# Designing a minibinder against a Sulfuricurvum head-tail adaptor protein

Target, the head-tail adaptor protein from Sulfuricurvum sp.: MRHKIEFVTIGEIRGAMGGVSEGETHFDDARAEIKPISGGERFMSNQLFAEATSQIRCRFVAGITRKHKIKFGTRTFDILDVQNKEEKSVELFIVAKEIL

Starting minibinder: HYSDAEVDAIADRFYREMQQAYRRFPSADPVIVRSHVLLAHIDELGVEEDSPEYRAFFRAANRAHRRFERFYRRQQAQ

Folding the sequences together gives this model.
């Protein structure tokens, strides 16, 4: 089942009075399929995939990088890898780590 | 800056590493195998996402992945 997710960037947000704070800025939305990464797949990489929790697939969204985060309801994910499937700009495949 | 020949050399190495990972974990999704190999090199070398090095590694990984998918399909068909 596909779910609505939001891509955000983390950066400084200037207030009307010139104050600076750190916050999330909306980047784009997509409908996505979210699937857990298996224990065997995580074991392949003691450092990198031990942290990975989820595979996320959605339609192509331009400009997505590891600097973005994914929001799904109250859940937040760090992006570890982004693949433009077969470089056709049709589908993205994302390896992510849920932040608790 | 990376030449085409340098990218090809990196892709050959990535392809071999993908085959090795598959032999250890044959049930792994090929897309995950690609991420494993690519991220290991990016993190180990401290490569920044906006750099020419990152773009070269990304190109090499995509090239290697296409070769690896053909290999993977042959393994599944045997």
């Amino acid at each position: 089942m596909r779910h609505k997710i939001e891509f955000v960037t983390i950066g400084e947000i200037r207030g009307a009075m010139g104050g600076v704070s750190e916050g999330e800025t909306h980047f784009d939305d997509a409908r996505a399929e979210i699937k857990p990464i298996s224990g065997g797949e995580r074991f392949m990489s003691n450092q990198l995939f031990a942290e990975a929790t989820s595979q996320i697939r959605c339609r192509f969204v331009a400009g997505i990088t590891r600097k973005h985060k994914i929001k799904f309801g109250t859940r937040t994910f760090d992006i570890l890898d982004v693949q433009n499937k077969e470089e056709k700009s049709v589908e993205l495949f994302i390896v992510a780590k849920e932040i608790l | 800056h990376y030449s085409d020949a340098e990218v090809d050399a990196i892709a050959d190495r990535f392809y071999r590493e993908m085959q090795q990972a598959y032999r250890r974990f044959p049930s792994a999704d090929p897309v995950i195998v690609r991420s494993h190999v690519l991220l290991a090199h990016i993190d180990e070398l401290g490569v920044e996402e906006d750099s020419p090095e990152y773009r070269a590694f990304f190109r090499a990984a995509n090239r290697a992945h296409r070769r690896f998918e053909r290999f993977y399909r042959r393994q599944q068909a045997q």

All structures here are computed, and every effect on binding is a prediction from the modelled interface, not a measurement.

## Ala21→Val + Glu49→Gln

The binder's Ala21, in helix 1, only grazes target Met44, while its loop residue Glu49 forms a salt bridge with target Arg66. Computed binding hardly moves, so the starting sequence remains the working design. Val21 packs against Met44, and Gln49 trades the bridge for contact with target Lys67. Gains and losses may cancel.

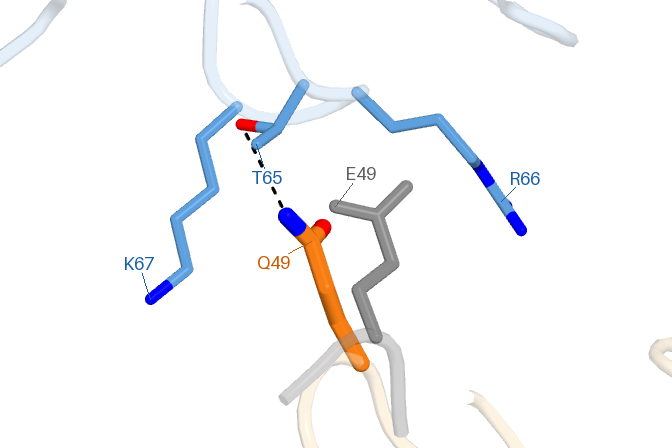
Glu49→Gln beside target Thr65, Arg66 and Lys67, with the old side chain gray, the new one orange and target residues blue. Dashes in these pictures mark polar contacts in a single prediction; some don't hold up in repeat predictions, and the text doesn't count them.

## Arg34→Tyr + Glu49→Ser + Phe58→Tyr

Arg34, in binder helix 2, pairs with target Asp81 and leans on Gln83. Glu49 bridges to target Arg66, and Phe58, in helix 3, brushes target Val82. Computed binding goes down, and the candidate is dropped. It has no reliable pose, though the removal of charged partners for Asp81 and Arg66 is a plausible cause.

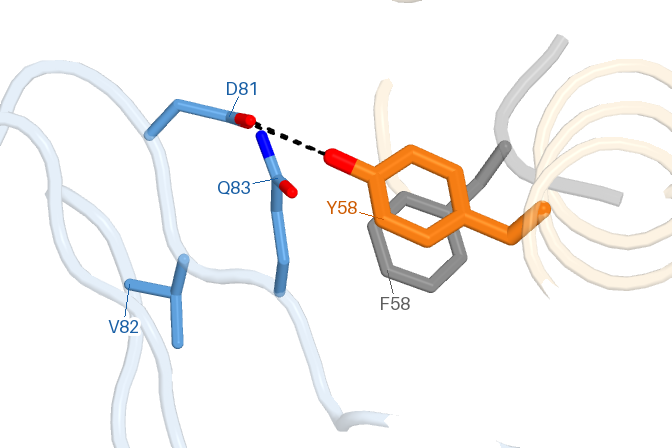
Phe58→Tyr near target Asp81, Val82 and Gln83.

## His36→Met + Glu49→Asp

His36, in helix 2, rests on Met44 and Ser45 of a target helix, and Glu49 pairs with target Arg66. Computed binding goes up, making this the working design. Met36 keeps the histidine's contacts and also reaches target Leu48, while Asp49 preserves the salt bridge. A flexible, nonpolar side chain probably suits this greasy surface, although either mutation could be responsible.

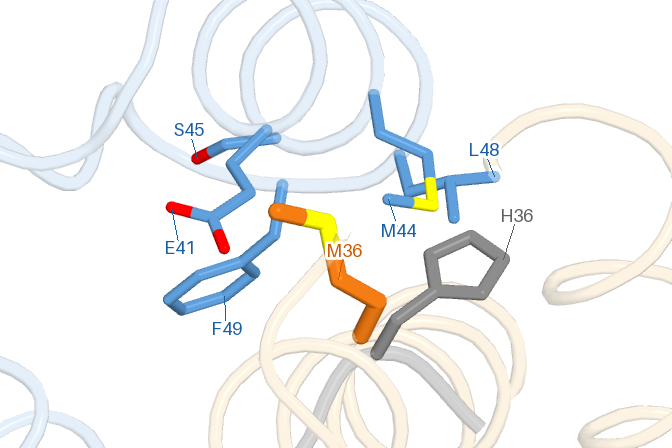
His36→Met with target Glu41, Met44, Ser45, Leu48 and Phe49.

## Ala21→Leu + Ile32→Val

Ala21 still sits at the edge of target Met44, and Ile32, in helix 2, lies against target Glu41. The pair raises computed binding and is carried forward. Leu21 spans target Met44 and Leu48, and Val32 touches both Glu41 and Met44. Fuller coverage of this hydrophobic patch is the likely benefit.

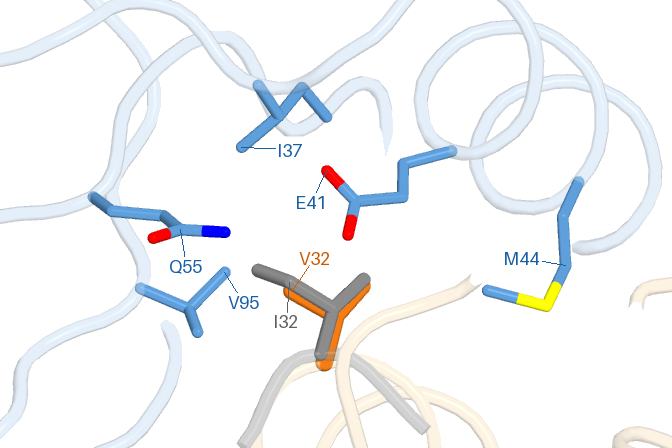
Ile32→Val among target Ile37, Glu41, Met44, Gln55 and Val95.

## Ala28→Lys + Arg34→Tyr

Ala28, in the loop before helix 2, packs against target Met44, and Arg34 holds target Asp81 and Gln83. Computed binding falls sharply, so neither mutation stays. The model cannot place this candidate with confidence. Tyrosine cannot form the salt bridge, and lysine may be too large and polar beside Met44.

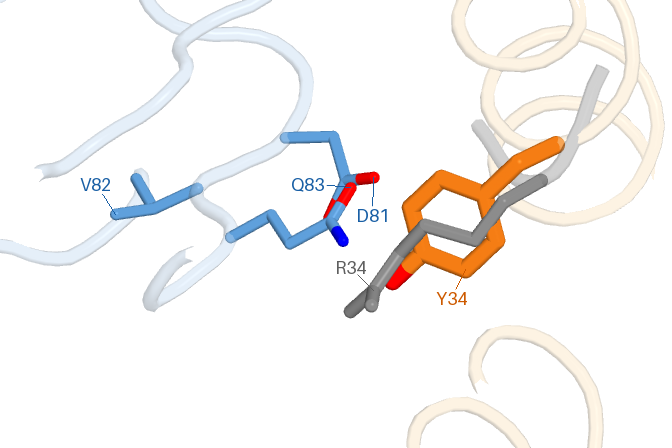
Arg34→Tyr laid onto the earlier design's pose, with target Asp81, Val82 and Gln83.

## Asp29→Glu + Leu39→Gln

The binder's loop residue Asp29 makes a backbone hydrogen bond to target Glu41, with their negative charges close together. Leu39, in helix 2, contacts target Leu80. Here computed binding drops steeply, and the working design stands. No trustworthy pose emerges, but glutamate retains the unfavorable charge and glutamine may cover Leu80 less well.

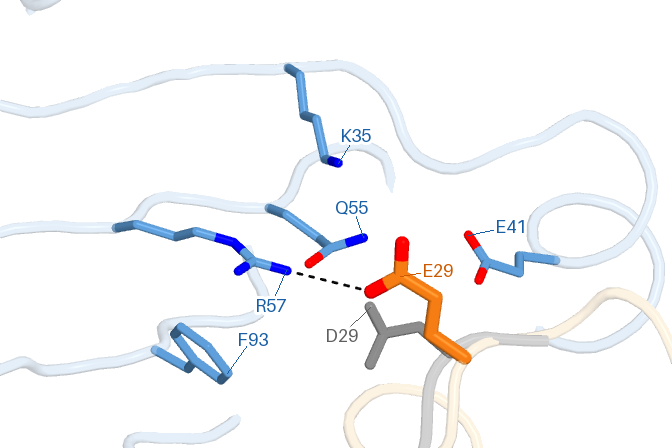
Asp29→Glu with target Lys35, Glu41, Gln55, Arg57 and Phe93.

## Asp29→Ser + Val32→Ile + Ser35→Ala

Asp29 lies next to the like-charged target Glu41, and Val32 touches Glu41 and Met44. Ser35, in helix 2, hydrogen-bonds to target Asp81 and packs on Val95. Computed binding goes up by a large margin, and all three mutations enter the working design.

Ser29 keeps the backbone bond to Glu41 and adds a side-chain hydrogen bond, plausibly turning repulsion into attraction. The restored Ile32 extends to target Ile37 and Val95. Ala35 gives up its hydrogen bond but stays against Asp81 and Val95, and alanine generally favors helices. Their separate contributions are unknown.

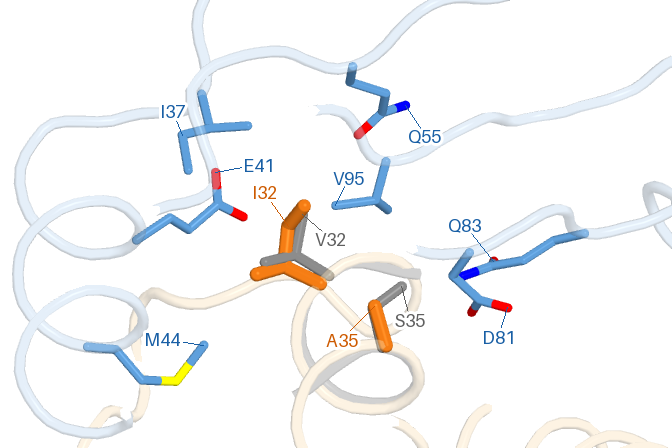
Val32→Ile and Ser35→Ala with target Ile37, Glu41, Met44, Gln55, Asp81, Gln83 and Val95.

## Phe58→Leu

Phe58 makes only glancing contact with target Asp81 and Val82. With this single mutation computed binding rises, and leucine is kept. Leu58 has no persistent contact with the target, so the contacts do not explain the gain. It may act through the binder's own packing.

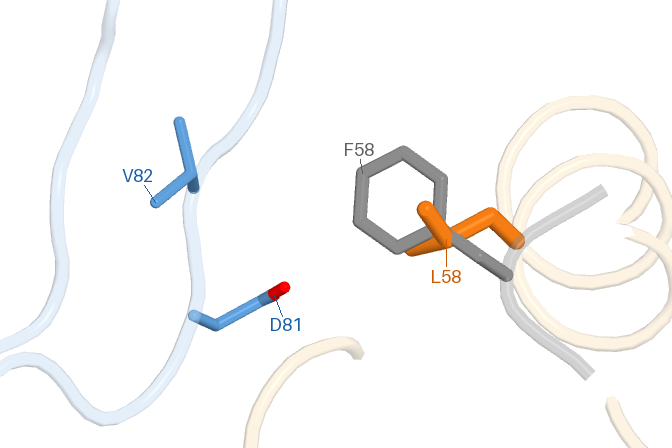
Phe58→Leu near target Asp81 and Val82.

## Arg34→His + Met36→Ser

Arg34 pairs with target Asp81 and rests on Gln83, while Met36 now covers target Ser45, Leu48 and Ala50. Computed binding goes far down, and the candidate is set aside. His34 hydrogen-bonds to Gln83 but loses the salt bridge, and Ser36 touches only target Phe49. Both the lost charge pair and the lost packing could contribute.

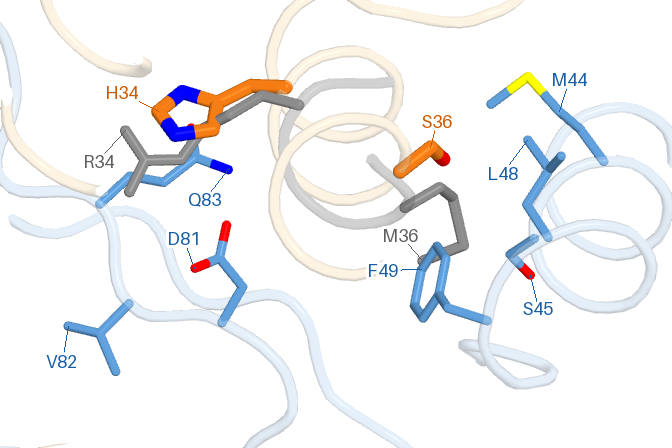
Met36→Ser and Arg34→His with target Met44, Ser45, Leu48, Phe49, Asp81, Val82 and Gln83.

## Arg34→Lys + Asp49→Thr

The binder's Arg34 and Asp49 form salt bridges with target Asp81 and Arg66, respectively. A large fall in computed binding leaves the working design unchanged. The pose is too uncertain to read. Lysine keeps the charge, so arginine's reach and hydrogen-bonding geometry may matter, but Thr49 could also be the cause.

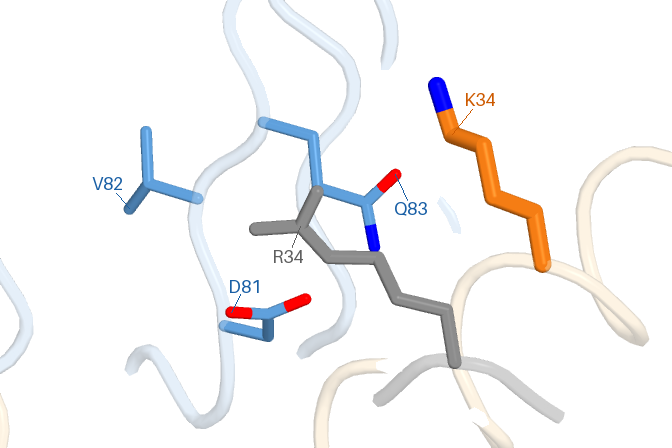
Arg34→Lys beside target Asp81, Val82 and Gln83.

## Arg34→Ile + Asn62→Phe

Arg34 engages target Asp81 and Gln83, and Asn62, in helix 3, sits against target Glu87. Computed binding plunges, and both mutations are discarded. There is no dependable pose, but each puts a hydrophobic side chain next to a carboxylate, which probably prefers water or a polar partner.

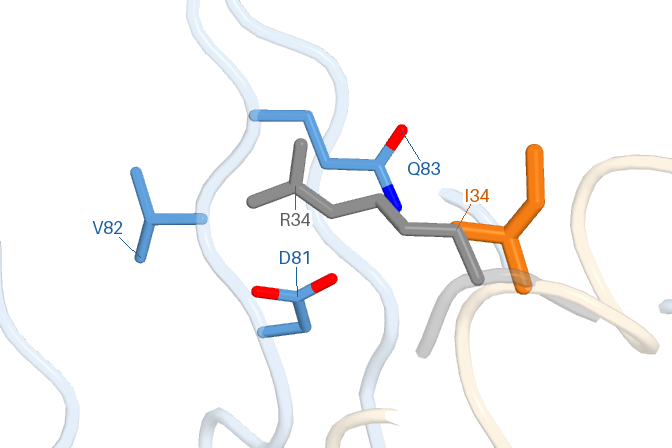
Arg34→Ile laid onto the earlier design's pose, with target Asp81, Val82 and Gln83.

## Leu38→Glu

Leu38, in helix 2, makes marginal contact with target Asp81. This one change sends computed binding far down and is not kept. Glu38 finds no steady partner and the binder shifts: Leu21 and Met36 leave target Leu48, and Ile32 leaves Val95. An acid near Asp81 may be repelled, or the leucine may be needed to support the binder's fold.

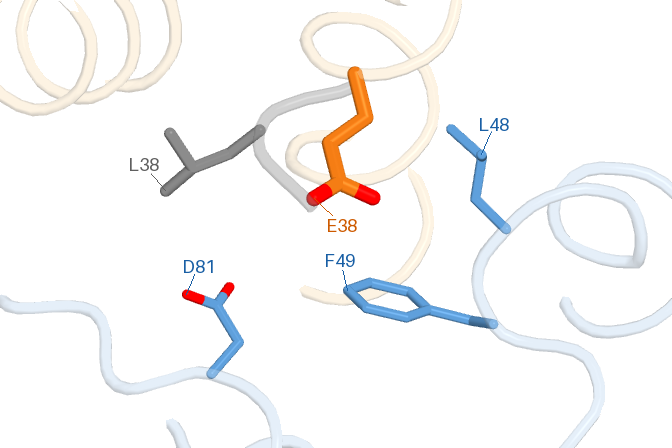
Leu38→Glu with target Leu48, Phe49 and Asp81.

## Phe25→Asn + Asp49→Glu

Phe25, in the loop after helix 1, lies across target Phe43 and Met44, while Asp49 bridges to target Arg66. Computed binding goes down, so the working design holds. Asn25 touches only Phe43, and Glu49 contacts Arg66 without a salt bridge. Binder Ser29 also loses its side-chain bond to target Glu41, and Ile32 slips off Met44. Removing the aromatic ring may loosen this whole region.

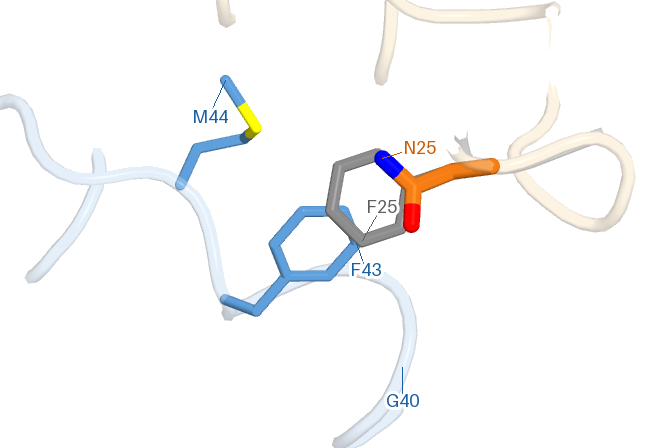
Phe25→Asn with target Gly40, Phe43 and Met44, the old binder laid onto the new pose.

## Asn62→Lys

Asn62 rests against target Glu87. Computed binding is essentially level, and asparagine stays. Lys62 forms a salt bridge with Glu87, but the binder's own Arg66 loses its bridge to that residue. One positive partner seems simply to replace another.

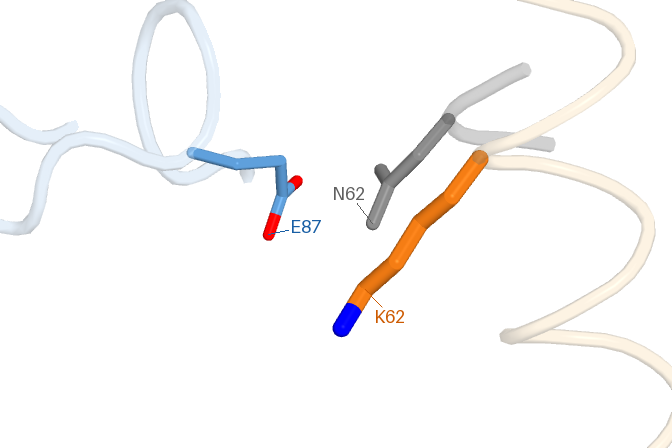
Asn62→Lys beside target Glu87.

## Leu21→Ile + Asp49→Pro + Asp50→Lys

Leu21 covers target Met44 and Leu48, Asp49 pairs with target Arg66, and neighboring Asp50 just reaches target Lys67. Computed binding drops heavily, and none of these is adopted. With no credible pose, the reasons are guesses: isoleucine may fit the patch poorly, proline may distort the loop, and Lys50 brings positive charge toward a basic surface.

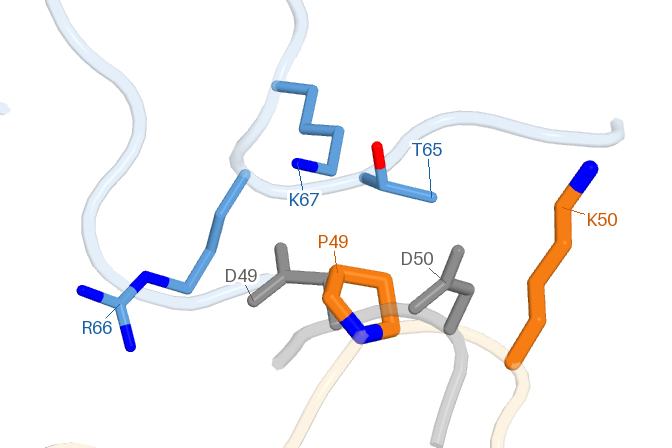
Asp49→Pro and Asp50→Lys near target Thr65, Arg66 and Lys67.

## Leu39→Lys + Asp49→Ile

Leu39 packs against target Leu80, and Asp49 makes its salt bridge with target Arg66. Computed binding goes up, and this becomes the working design. Lys39 keeps Leu80 and adds target Ala50, presumably using its long aliphatic stem, despite the nearby charge of target Arg66. Ile49 lies along target Thr65, Arg66 and Lys67. Broader packing may outweigh the lost bridge, and binder Asp43 pairs with target Arg66 in this model.

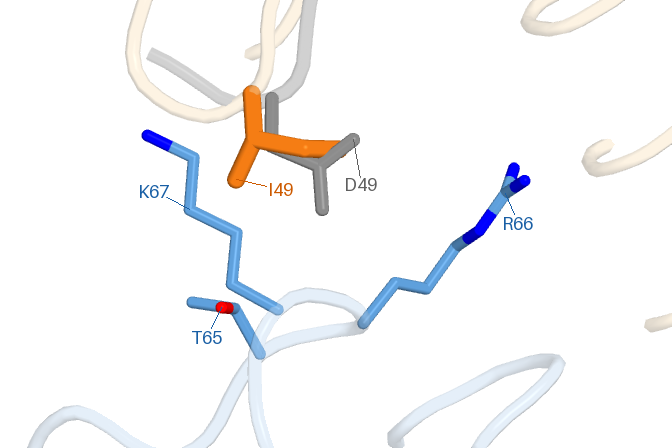
Asp49→Ile with target Thr65, Arg66 and Lys67.

## The final design

This last candidate is the best of the run, with a confidently modelled interface and computed binding far above the start. Its net mutations are Ala21→Leu + Asp29→Ser + Ser35→Ala + His36→Met + Leu39→Lys + Glu49→Ile + Phe58→Leu.

Final sequence: HYSDAEVDAIADRFYREMQQLYRRFPSASPVIVRAMVLKAHIDELGVEIDSPEYRAFLRAANRAHRRFERFYRRQQAQ

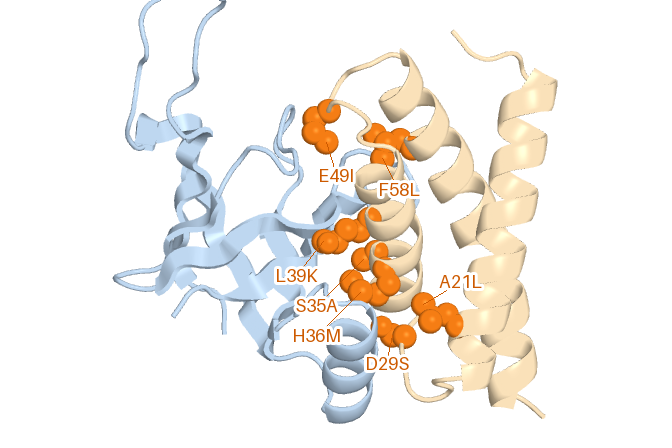
The whole final complex, with the target pale blue, the binder pale orange and side chains that differ from the start as orange spheres.

## What this target wants

The predictions favor nonpolar coverage of the target helix bearing Phe43, Met44 and Leu48, supplied by the binder's Leu21, Phe25, Ala28, Val33 and Met36. Binder Ile32 links that helix to target Val95, with small Ala35 alongside, while Val31 packs on target Phe93 and makes a backbone hydrogen bond to Gln83. Beside target Glu41, they favor a small, neutral hydrogen-bond donor at binder position 29.

Arginine is the preferred residue at binder position 34, facing target Asp81. Every candidate replacing it loses computed binding, though each also carries other mutations. Binder position 39 appears to want an aliphatic stretch over target Leu80, and position 49 can use hydrophobic packing in place of an acid. Leucine is favored over phenylalanine at binder position 58, without any direct contact to explain it.

The predictions argue against an acid at binder position 38 and, less directly, against small polar residues at 25 and 36. Adding a second positive partner for target Glu87 brings no computed gain.